# Shaping a minibinder against a fungal RNase H-like domain

A lone tryptophan marks this site, set in a helix that also carries a lysine, a tyrosine and a phenylalanine. Nearby lie a strand open to backbone pairing and a second helix bearing an arginine. The target is the reverse transcriptase RNase H-like domain-containing protein of the rust fungus Austropuccinia psidii MF-1, possibly just one domain of it. Every structure here, and every verdict on binding, is computed rather than measured.

Target sequence: MTVDKVKTIESFRQALTTDPLLLMPDFKLTFKLYIDASGDGLCAALHQVQIINDKPVEGPICFISRKIKPTEARYGASQMEVLCIVWALEKLNYFLERCVVELITDFTAVKSLLNMKKPNRHMLRWQIAIQEYRGNVTIVHKDRNIHKNSAGLSR

Starting binder, 68 residues: GLREYSLEELFEIARQARSDEAFDARYEGKPARVRIERIPTESQPLSLLTIAIISDGVDEEMNFLVRQ

Folding the sequences together gives this model.
């Protein structure tokens, strides 16, 4: 049994008490948005890399989460990942609307949605929402092994 | 009714907080519970700002680090 997504917020809080340097957002720099979806919940973490003492330092900005709706429980893993992306972009629009964003997610899930021939109403809405950010969003494939070794946003 | 807060207003409240606080509010036009938790650190005072919104029976939370 992996650590569920509800405990990701607590892990985030615990990491804060052991990290002596935390970052304030700089709206002129790129944000990194980590996506982590499962059947238990949707999570996203917003980070930024800043130059401190001539070295790149990555630190957290914020973390958002929500529970899965009953109607969403039947979604497959790729659909759940895309749902998480759309939700996170919408909720964090204050930070992201005019900034470059590196979206760290399962690239295969995003590609599958964007190429779908017969999207239902929900998936069409998702395609449209993602396209509104396309000029500012760079997709980076998530390496789950690297994530395991650091913050533990998801298993 | 509950007062509507912008994110900038909540950041300022969290930055100035001297103790843990919690209150009901409206955020993005929805009822919300706001919590500000002081985080003990070795170097700088920090607060964790949590905005918990109930929408369609689904709990959503946003958590921000706020440096004093």
């Amino acid at each position: 049994m992996t650590v569920d997504k509800v405990k990701t917020i607590e892990s985030f809080r615990q990491a804060l008490t052991t990290d002596p340097l935390l970052l304030m957002p700089d709206f002129k720099l790129t944000f990194k948005l980590y996506i982590d979806a499962s059947g238990d919940g949707l999570c996203a973490a917003l980070h930024q890399v800043q130059i401190i003492n001539d070295k790149p330092v990555e630190g957290p900005i914020c973390f958002i989460s929500r529970k899965i709706k009953p109607t969403e429980a039947r979604y497959g893993a790729s659909q759940m990942e895309v749902l998480c992306i759309v939700w996170a972009l919408e909720k964090l629009n204050y930070f992201l609307e005019r900034c470059v964003v590196e979206l760290i997610t399962d690239f295969t899930a995003v590609k599958s949605l964007l190429n779908m021939k017969k999207p239902n109403r929900h998936m069409l809405r998702w395609q449209i929402a993602i396209q509104e950010y396309r000029g500012n969003v760079t997709i980076v494939h998530k390496d789950r092994n690297i994530h395991k070794n650091s913050a533990g946003l998801s298993r | 009714g509950l007062r509507e807060y912008s994110l900038e207003e909540l950041f300022e409240i969290a930055r100035q907080a001297r103790s843990d606080e919690a209150f009901d509010a409206r955020y993005e036009g929805k009822p919300a519970r706001v919590r500000i938790e002081r985080i003990p650190t070795e170097s700088q005072p920090l607060s964790l700002l949590t905005i918990a919104i109930i929408s369609d029976g689904v709990d959503e939370e946003m958590n921000f680090l706020v440096r004093q």

The binder's fourth strand pairs with the target's strand, backbone to backbone: binder residues 59, 61 and 63 meet target Lys67, Ser65 and Phe63. Binder Glu28 and Glu60 form salt bridges with target Lys91, and the binder's helix rests on target Tyr94. Each variant is compared with its parent, the best design so far.

## Isoleucine 53 to methionine, aspartate 56 to arginine, aspartate 59 to glutamate, glutamate 60 to methionine

What is the predicted outcome of these mutations? A reduction in binding. The variant has no reliable placement on the target. In the parent, binder Glu60 forms salt bridges with target Arg66 and Lys91, which methionine cannot do. Removing that charge and adding an arginine plausibly suits this basic surface poorly, though no single mutation can be blamed.

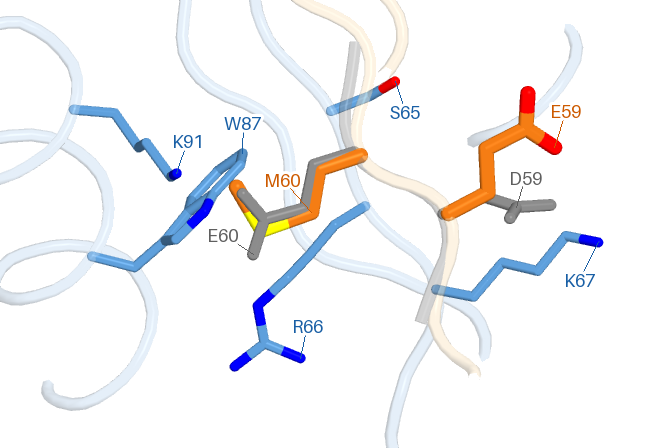
Glutamate 60 to methionine and aspartate 59 to glutamate, overlaid on the parent's pose near target Arg66, Lys67 and Lys91, with old side chains gray, new ones orange and target residues blue. In every panel, a dashed line is a polar contact in that particular model; the text goes by what most predictions agree on, which may be fewer bonds.

## Phenylalanine 11 to glutamine, asparagine 63 to isoleucine

Is this pair bad news for binding? No, the prediction is neutral. Binder Ile63 keeps the backbone pairing with target Phe63 and trades asparagine's additional hydrogen bond for nonpolar contact with target Ile9 and Phe12. Binder Gln11 loses a faint touch on target Phe95. The effects may cancel, or both may be small.

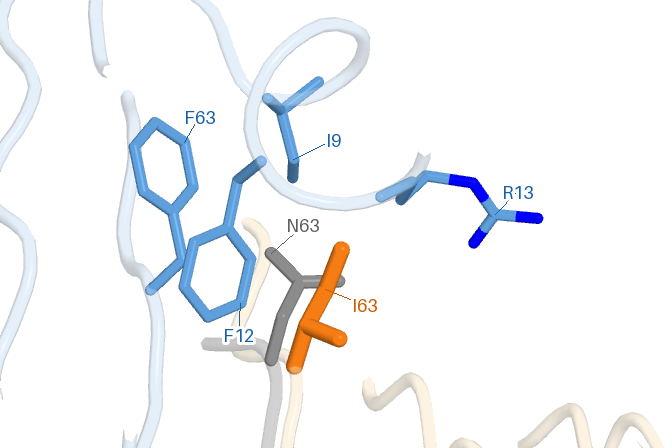
Asparagine 63 to isoleucine, with target Ile9, Phe12 and Phe63.

## Asparagine 63 to leucine, phenylalanine 64 to histidine

Where does this variant land relative to the parent? On par, by prediction. Binder Leu63 reaches target Phe12, and binder His64 lies against target Cys62 and Phe95 as the phenylalanine did. Elsewhere, binder Val58 leaves target Arg66 and Lys69, and binder Asp59 loses its salt bridge to target Lys67, with no evident net cost.

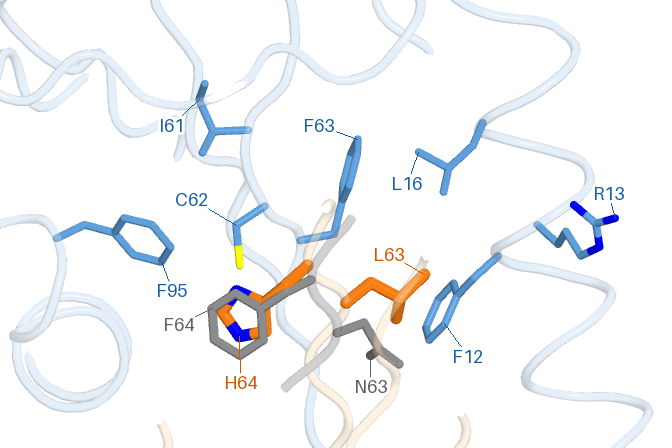
Asparagine 63 to leucine and phenylalanine 64 to histidine, with target Phe12, Cys62, Phe63 and Phe95.

## Leucine 7 to tyrosine, leucine 48 to valine, aspartate 59 to leucine, glutamate 61 to tyrosine

What do these mutations do to binding? Nothing notable; predicted binding holds steady. Binder Tyr7 extends from target Tyr94 to Phe95, position 48 switches from target Arg13 to Phe12, and binder Tyr61 stays paired with target Ser65. Binder Leu59, however, gives up both backbone and charge interactions with target Lys67. Gains may be masking losses, and the starting design remains the parent.

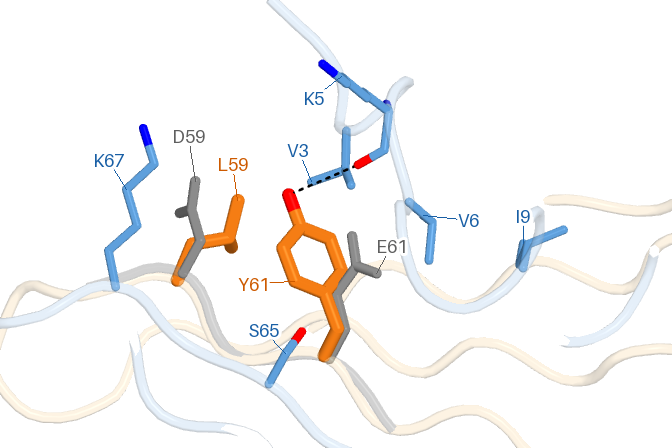
Glutamate 61 to tyrosine and aspartate 59 to leucine, with target Ile9, Ser65 and Lys67.

## Leucine 7 to phenylalanine, asparagine 63 to isoleucine

What outcome is predicted for this pair? An improvement in binding. Binder Phe7 covers target Tyr94 and Phe95, where leucine reached only the tyrosine, while binder Ile63 again meets target Ile9 and Phe12. Burying more nonpolar surface is a reasonable explanation, but similar contacts appeared in neutral variants, so neither mutation earns the credit alone. Both are carried forward.

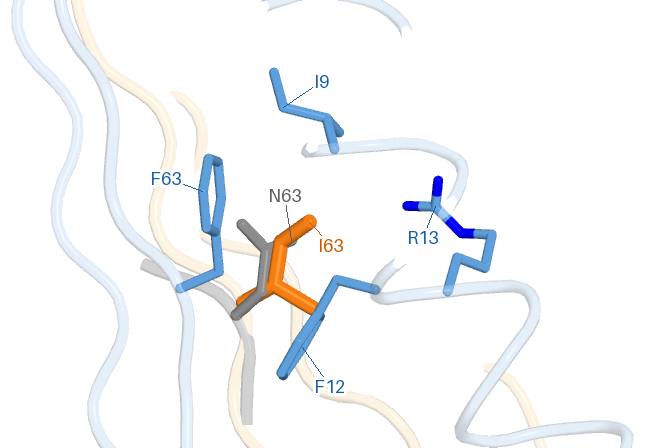
Asparagine 63 to isoleucine, beside target Ile9, Phe12 and Arg13.

## Aspartate 59 to serine

Is serine here bad news? Yes, predicted binding suffers. The backbone hydrogen bond from binder position 59 to target Lys67 survives, so the contacts do not explain the drop. Losing a negative charge near a lysine may contribute, although leucine was tolerated here alongside other mutations.

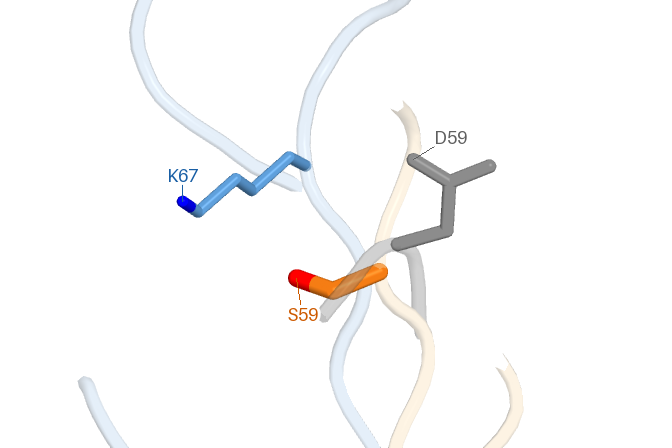
Aspartate 59 to serine, with target Lys67.

## Glutamate 61 to tyrosine

Where does this variant land? Far below the parent in predicted binding. Binder Glu61 pairs with target Ser65 through its backbone, but with tyrosine no dependable complex emerges. The same mutation was tolerated earlier, with different partners and a different parent, which suggests that its cost depends on the surrounding residues.

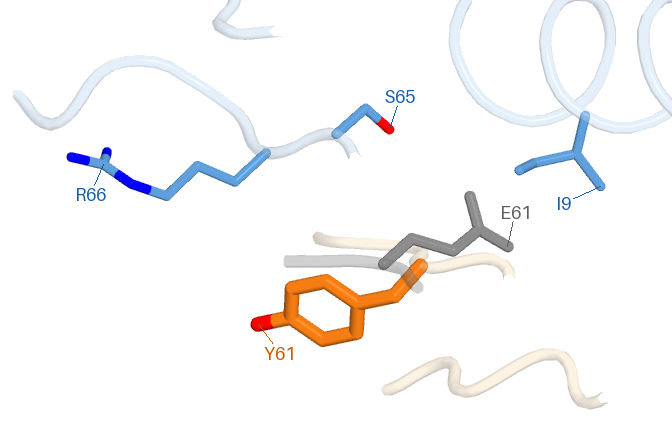
Glutamate 61 to tyrosine, with target Ile9, Ser65 and Arg66.

## Valine 58 to leucine

What does a longer side chain in this loop do? Predicted binding holds steady. Either residue at binder position 58 only grazes target Lys67, so the extra carbon probably has little to bury. A new contact between binder Phe64 and target Leu92 brings no clear benefit, and valine stays.

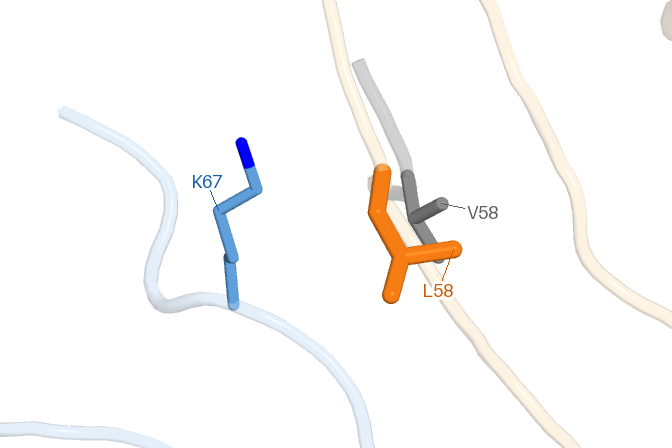
Valine 58 to leucine, with target Lys67.

## Aspartate 59 to glutamate

What is the outcome when the charge stays and the side chain lengthens? A predicted reduction in binding. Binder Glu59 loses the backbone hydrogen bond to target Lys67 and merely brushes target Ser65, Arg66 and Lys67. Negative charge alone is apparently insufficient; aspartate's shorter shape may suit this end of the strand.

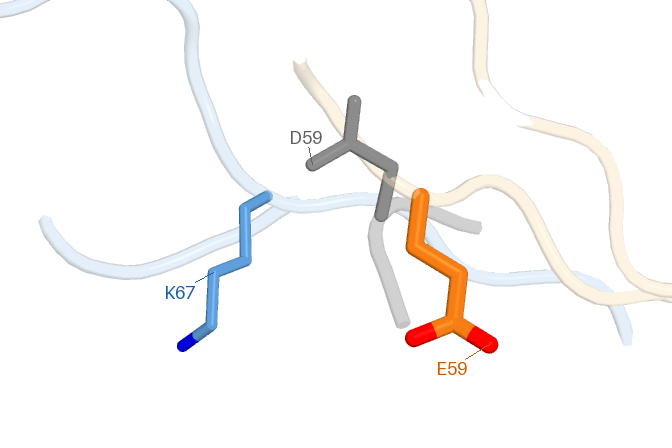
Aspartate 59 to glutamate, with target Lys67.

## Glutamate 8 to glutamine, glutamate 61 to proline

Are these mutations bad news? Yes, binding is predicted to weaken. Binder Gln8 leaves target Tyr94, and binder Pro61 no longer pairs with target Ser65. The binder shifts, gaining some contacts but losing Asp59's bond to target Lys67 and Glu28's salt bridge to target Lys91. Proline has no backbone amide hydrogen to donate, making it the likelier suspect.

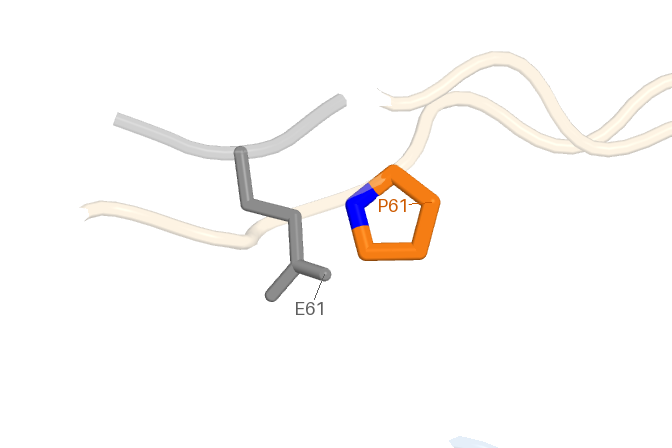
Glutamate 61 to proline, with the parent overlaid on the new pose and no target residue near enough to draw.

## Glutamate 28 to lysine, glutamate 37 to arginine, glutamate 61 to methionine, arginine 67 to leucine

Where does this variant land relative to the parent? Far below it, by prediction, with no trustworthy pose. In the parent, binder Glu28 and Glu37 form salt bridges with target Lys91 and Arg13. Reversing both charges probably turns attraction into repulsion. The other mutations may add harm, since binder position 61 pairs with target Ser65 and binder Arg67 leans on target Met24.

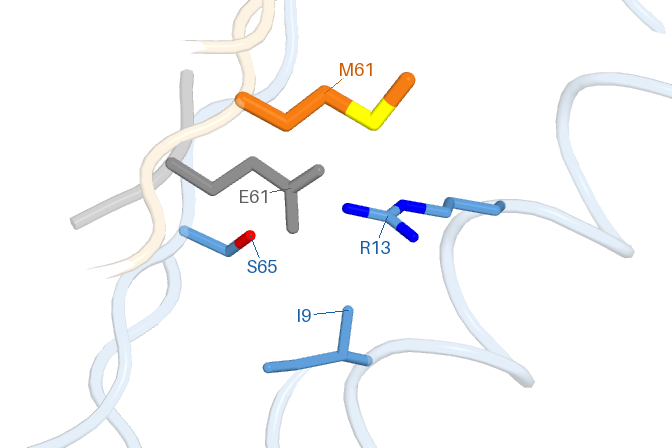
Glutamate 61 to methionine, with target Ile9, Arg13 and Ser65.

## Aspartate 59 to glutamate, arginine 67 to lysine

What does this pair do to binding? It weakens it, according to the prediction. Binder Lys67 keeps arginine's contact with target Met24 and adds packing and a hydrogen bond at target Leu22. But binder Glu59 again loses its pairing with target Lys67. That mutation was unfavorable alone, and the lysine does not rescue it.

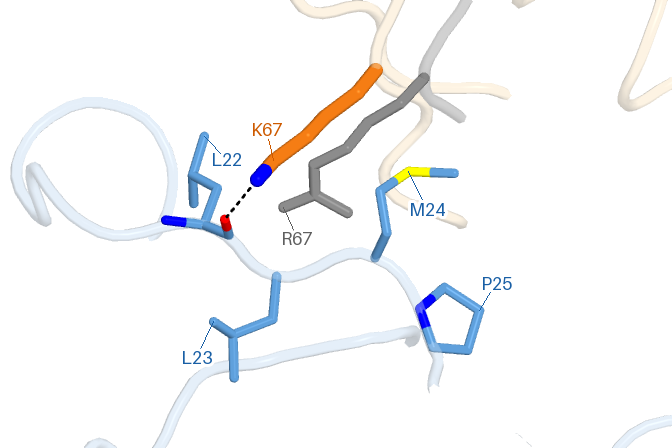
Arginine 67 to lysine, with target Leu22, Leu23 and Met24.

## Methionine 62 to leucine

What is the outcome of exchanging one nonpolar residue for another? A reduction in predicted binding. Both side chains at binder position 62 sit against target Ile64 and Lys91, so the contacts offer no explanation. Flexible, unbranched methionine may simply fit the space better.

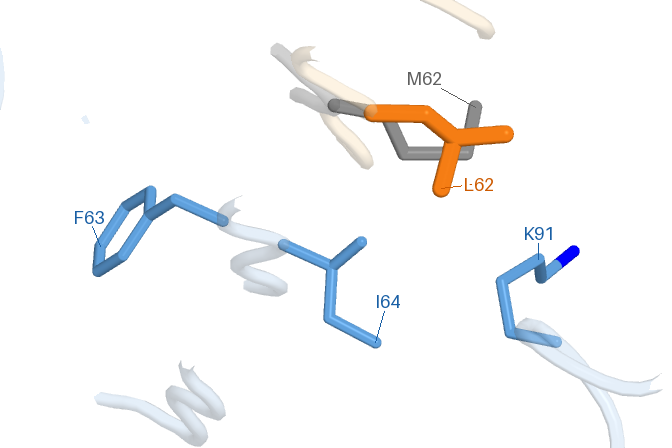
Methionine 62 to leucine, with target Phe63, Ile64 and Lys91.

## Glutamine 44 to serine

Is shortening this loop residue bad news? No, good news: predicted binding rises. Binder Gln44 only skims target Met24, and serine makes no lasting contact, yet the whole binder moves. Its Phe11 settles onto target Tyr94 and Phe95, its Phe7 moves to target Lys91, and its Glu8 and Leu46 release target Tyr94 and Leu22. The benefit seems indirect, arising from the new seating. This variant becomes the parent.

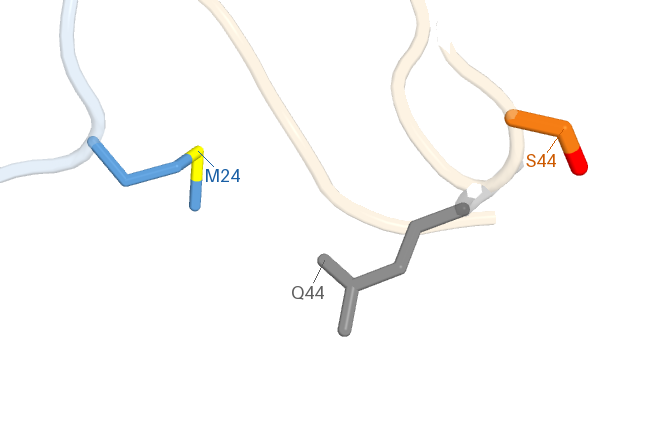
Glutamine 44 to serine, with target Met24.

## Phenylalanine 7 to methionine, glutamate 28 to lysine, glutamate 42 to lysine, arginine 67 to leucine

Where does this variant land? Far below the parent in the prediction, without a credible docked position. In the parent, binder Glu28 bridges target Lys69 and Lys91, so a lysine would face like charges. Binder Phe7, Glu42 and Arg67 also touch the target, at Lys91, Thr17 and Met24 respectively. Both variants reversing Glu28 fare badly, but both also replace Arg67, leaving the blame unresolved.

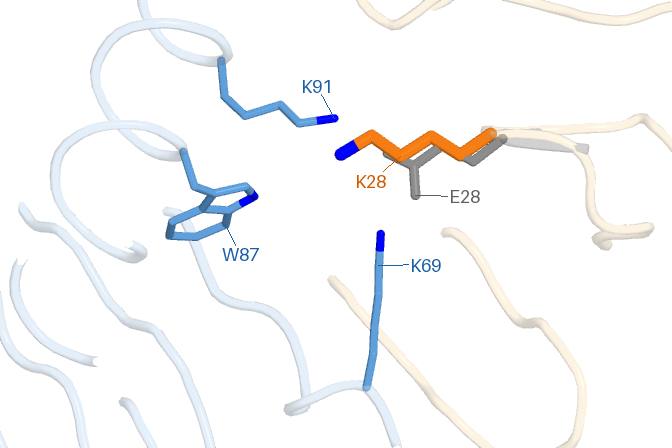
Glutamate 28 to lysine, overlaid on the parent's pose with target Lys69, Trp87 and Lys91.

## Threonine 41 to serine, glutamate 42 to arginine, glycine 57 to aspartate, glutamate 61 to lysine

What do these mutations do to binding? They are predicted to strengthen it. Binder positions 41 and 42 let go of the target around Thr17, and binder Asp57 lightly touches target Pro70. Binder Lys61 keeps the pairing with target Ser65 but forfeits glutamate's salt bridge to target Arg13, and binder Asp59 loses its own to target Lys67. Meanwhile, binder Leu48 gains target Leu22, and binder Glu60 hydrogen-bonds to target Trp87. These adjustments may outweigh the losses, though no mutation is isolated. All four are kept.

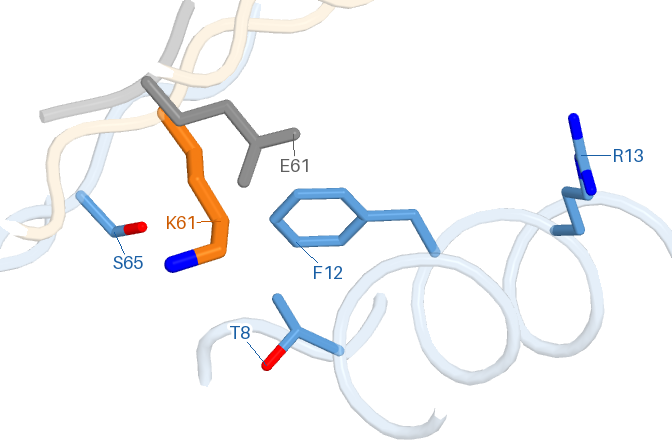
Glutamate 61 to lysine, with target Phe12, Arg13 and Ser65.

## What this target wants

That last variant is the best overall, with a confidently modelled interface and predicted binding far better than the start's.

Final binder: GLREYSFEELFEIARQARSDEAFDARYEGKPARVRIERIPSRSSPLSLLTIAIISDDVDEKMIFLVRQ

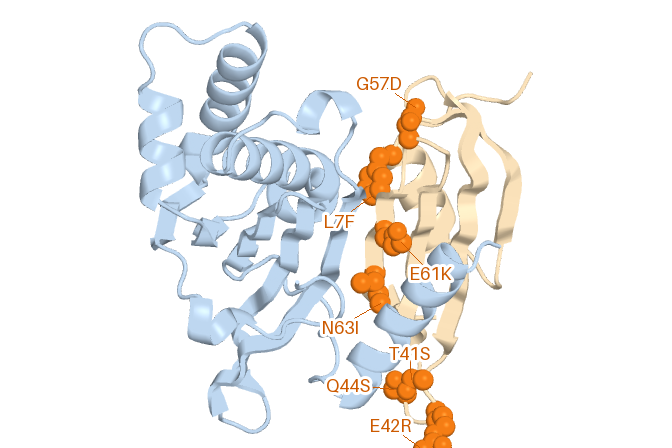
The final complex, with the target pale blue, the binder pale orange and side chains that differ from the start as orange spheres.

The predictions favor a binder strand paired through positions 59, 61 and 63 with target Lys67, Ser65 and Phe63. They prefer aspartate at 59 to serine or glutamate, and methionine at 62 to leucine. The best design has lysine at 61 and isoleucine at 63, each introduced alongside other mutations.

Around that strand, the favored arrangement places binder acids opposite target bases: Glu28 at target Lys69 and Lys91, Glu37 at target Arg13, and Glu60 at target Lys91 and the neighboring Trp87. Binder Phe7 rests on target Lys91, Phe11 covers target Tyr94 and Phe95, and the binder's leucines at 46, 48 and 65 share the nonpolar surface around target Leu22 and Met24. Serine at binder position 44 appears to help this seating.

The predictions argue against proline in the paired strand, tyrosine alone at binder position 61, and combinations that remove or reverse the acids at binder positions 28, 37 and 60. Added positive charge can be accommodated elsewhere, so its placement seems to be what matters.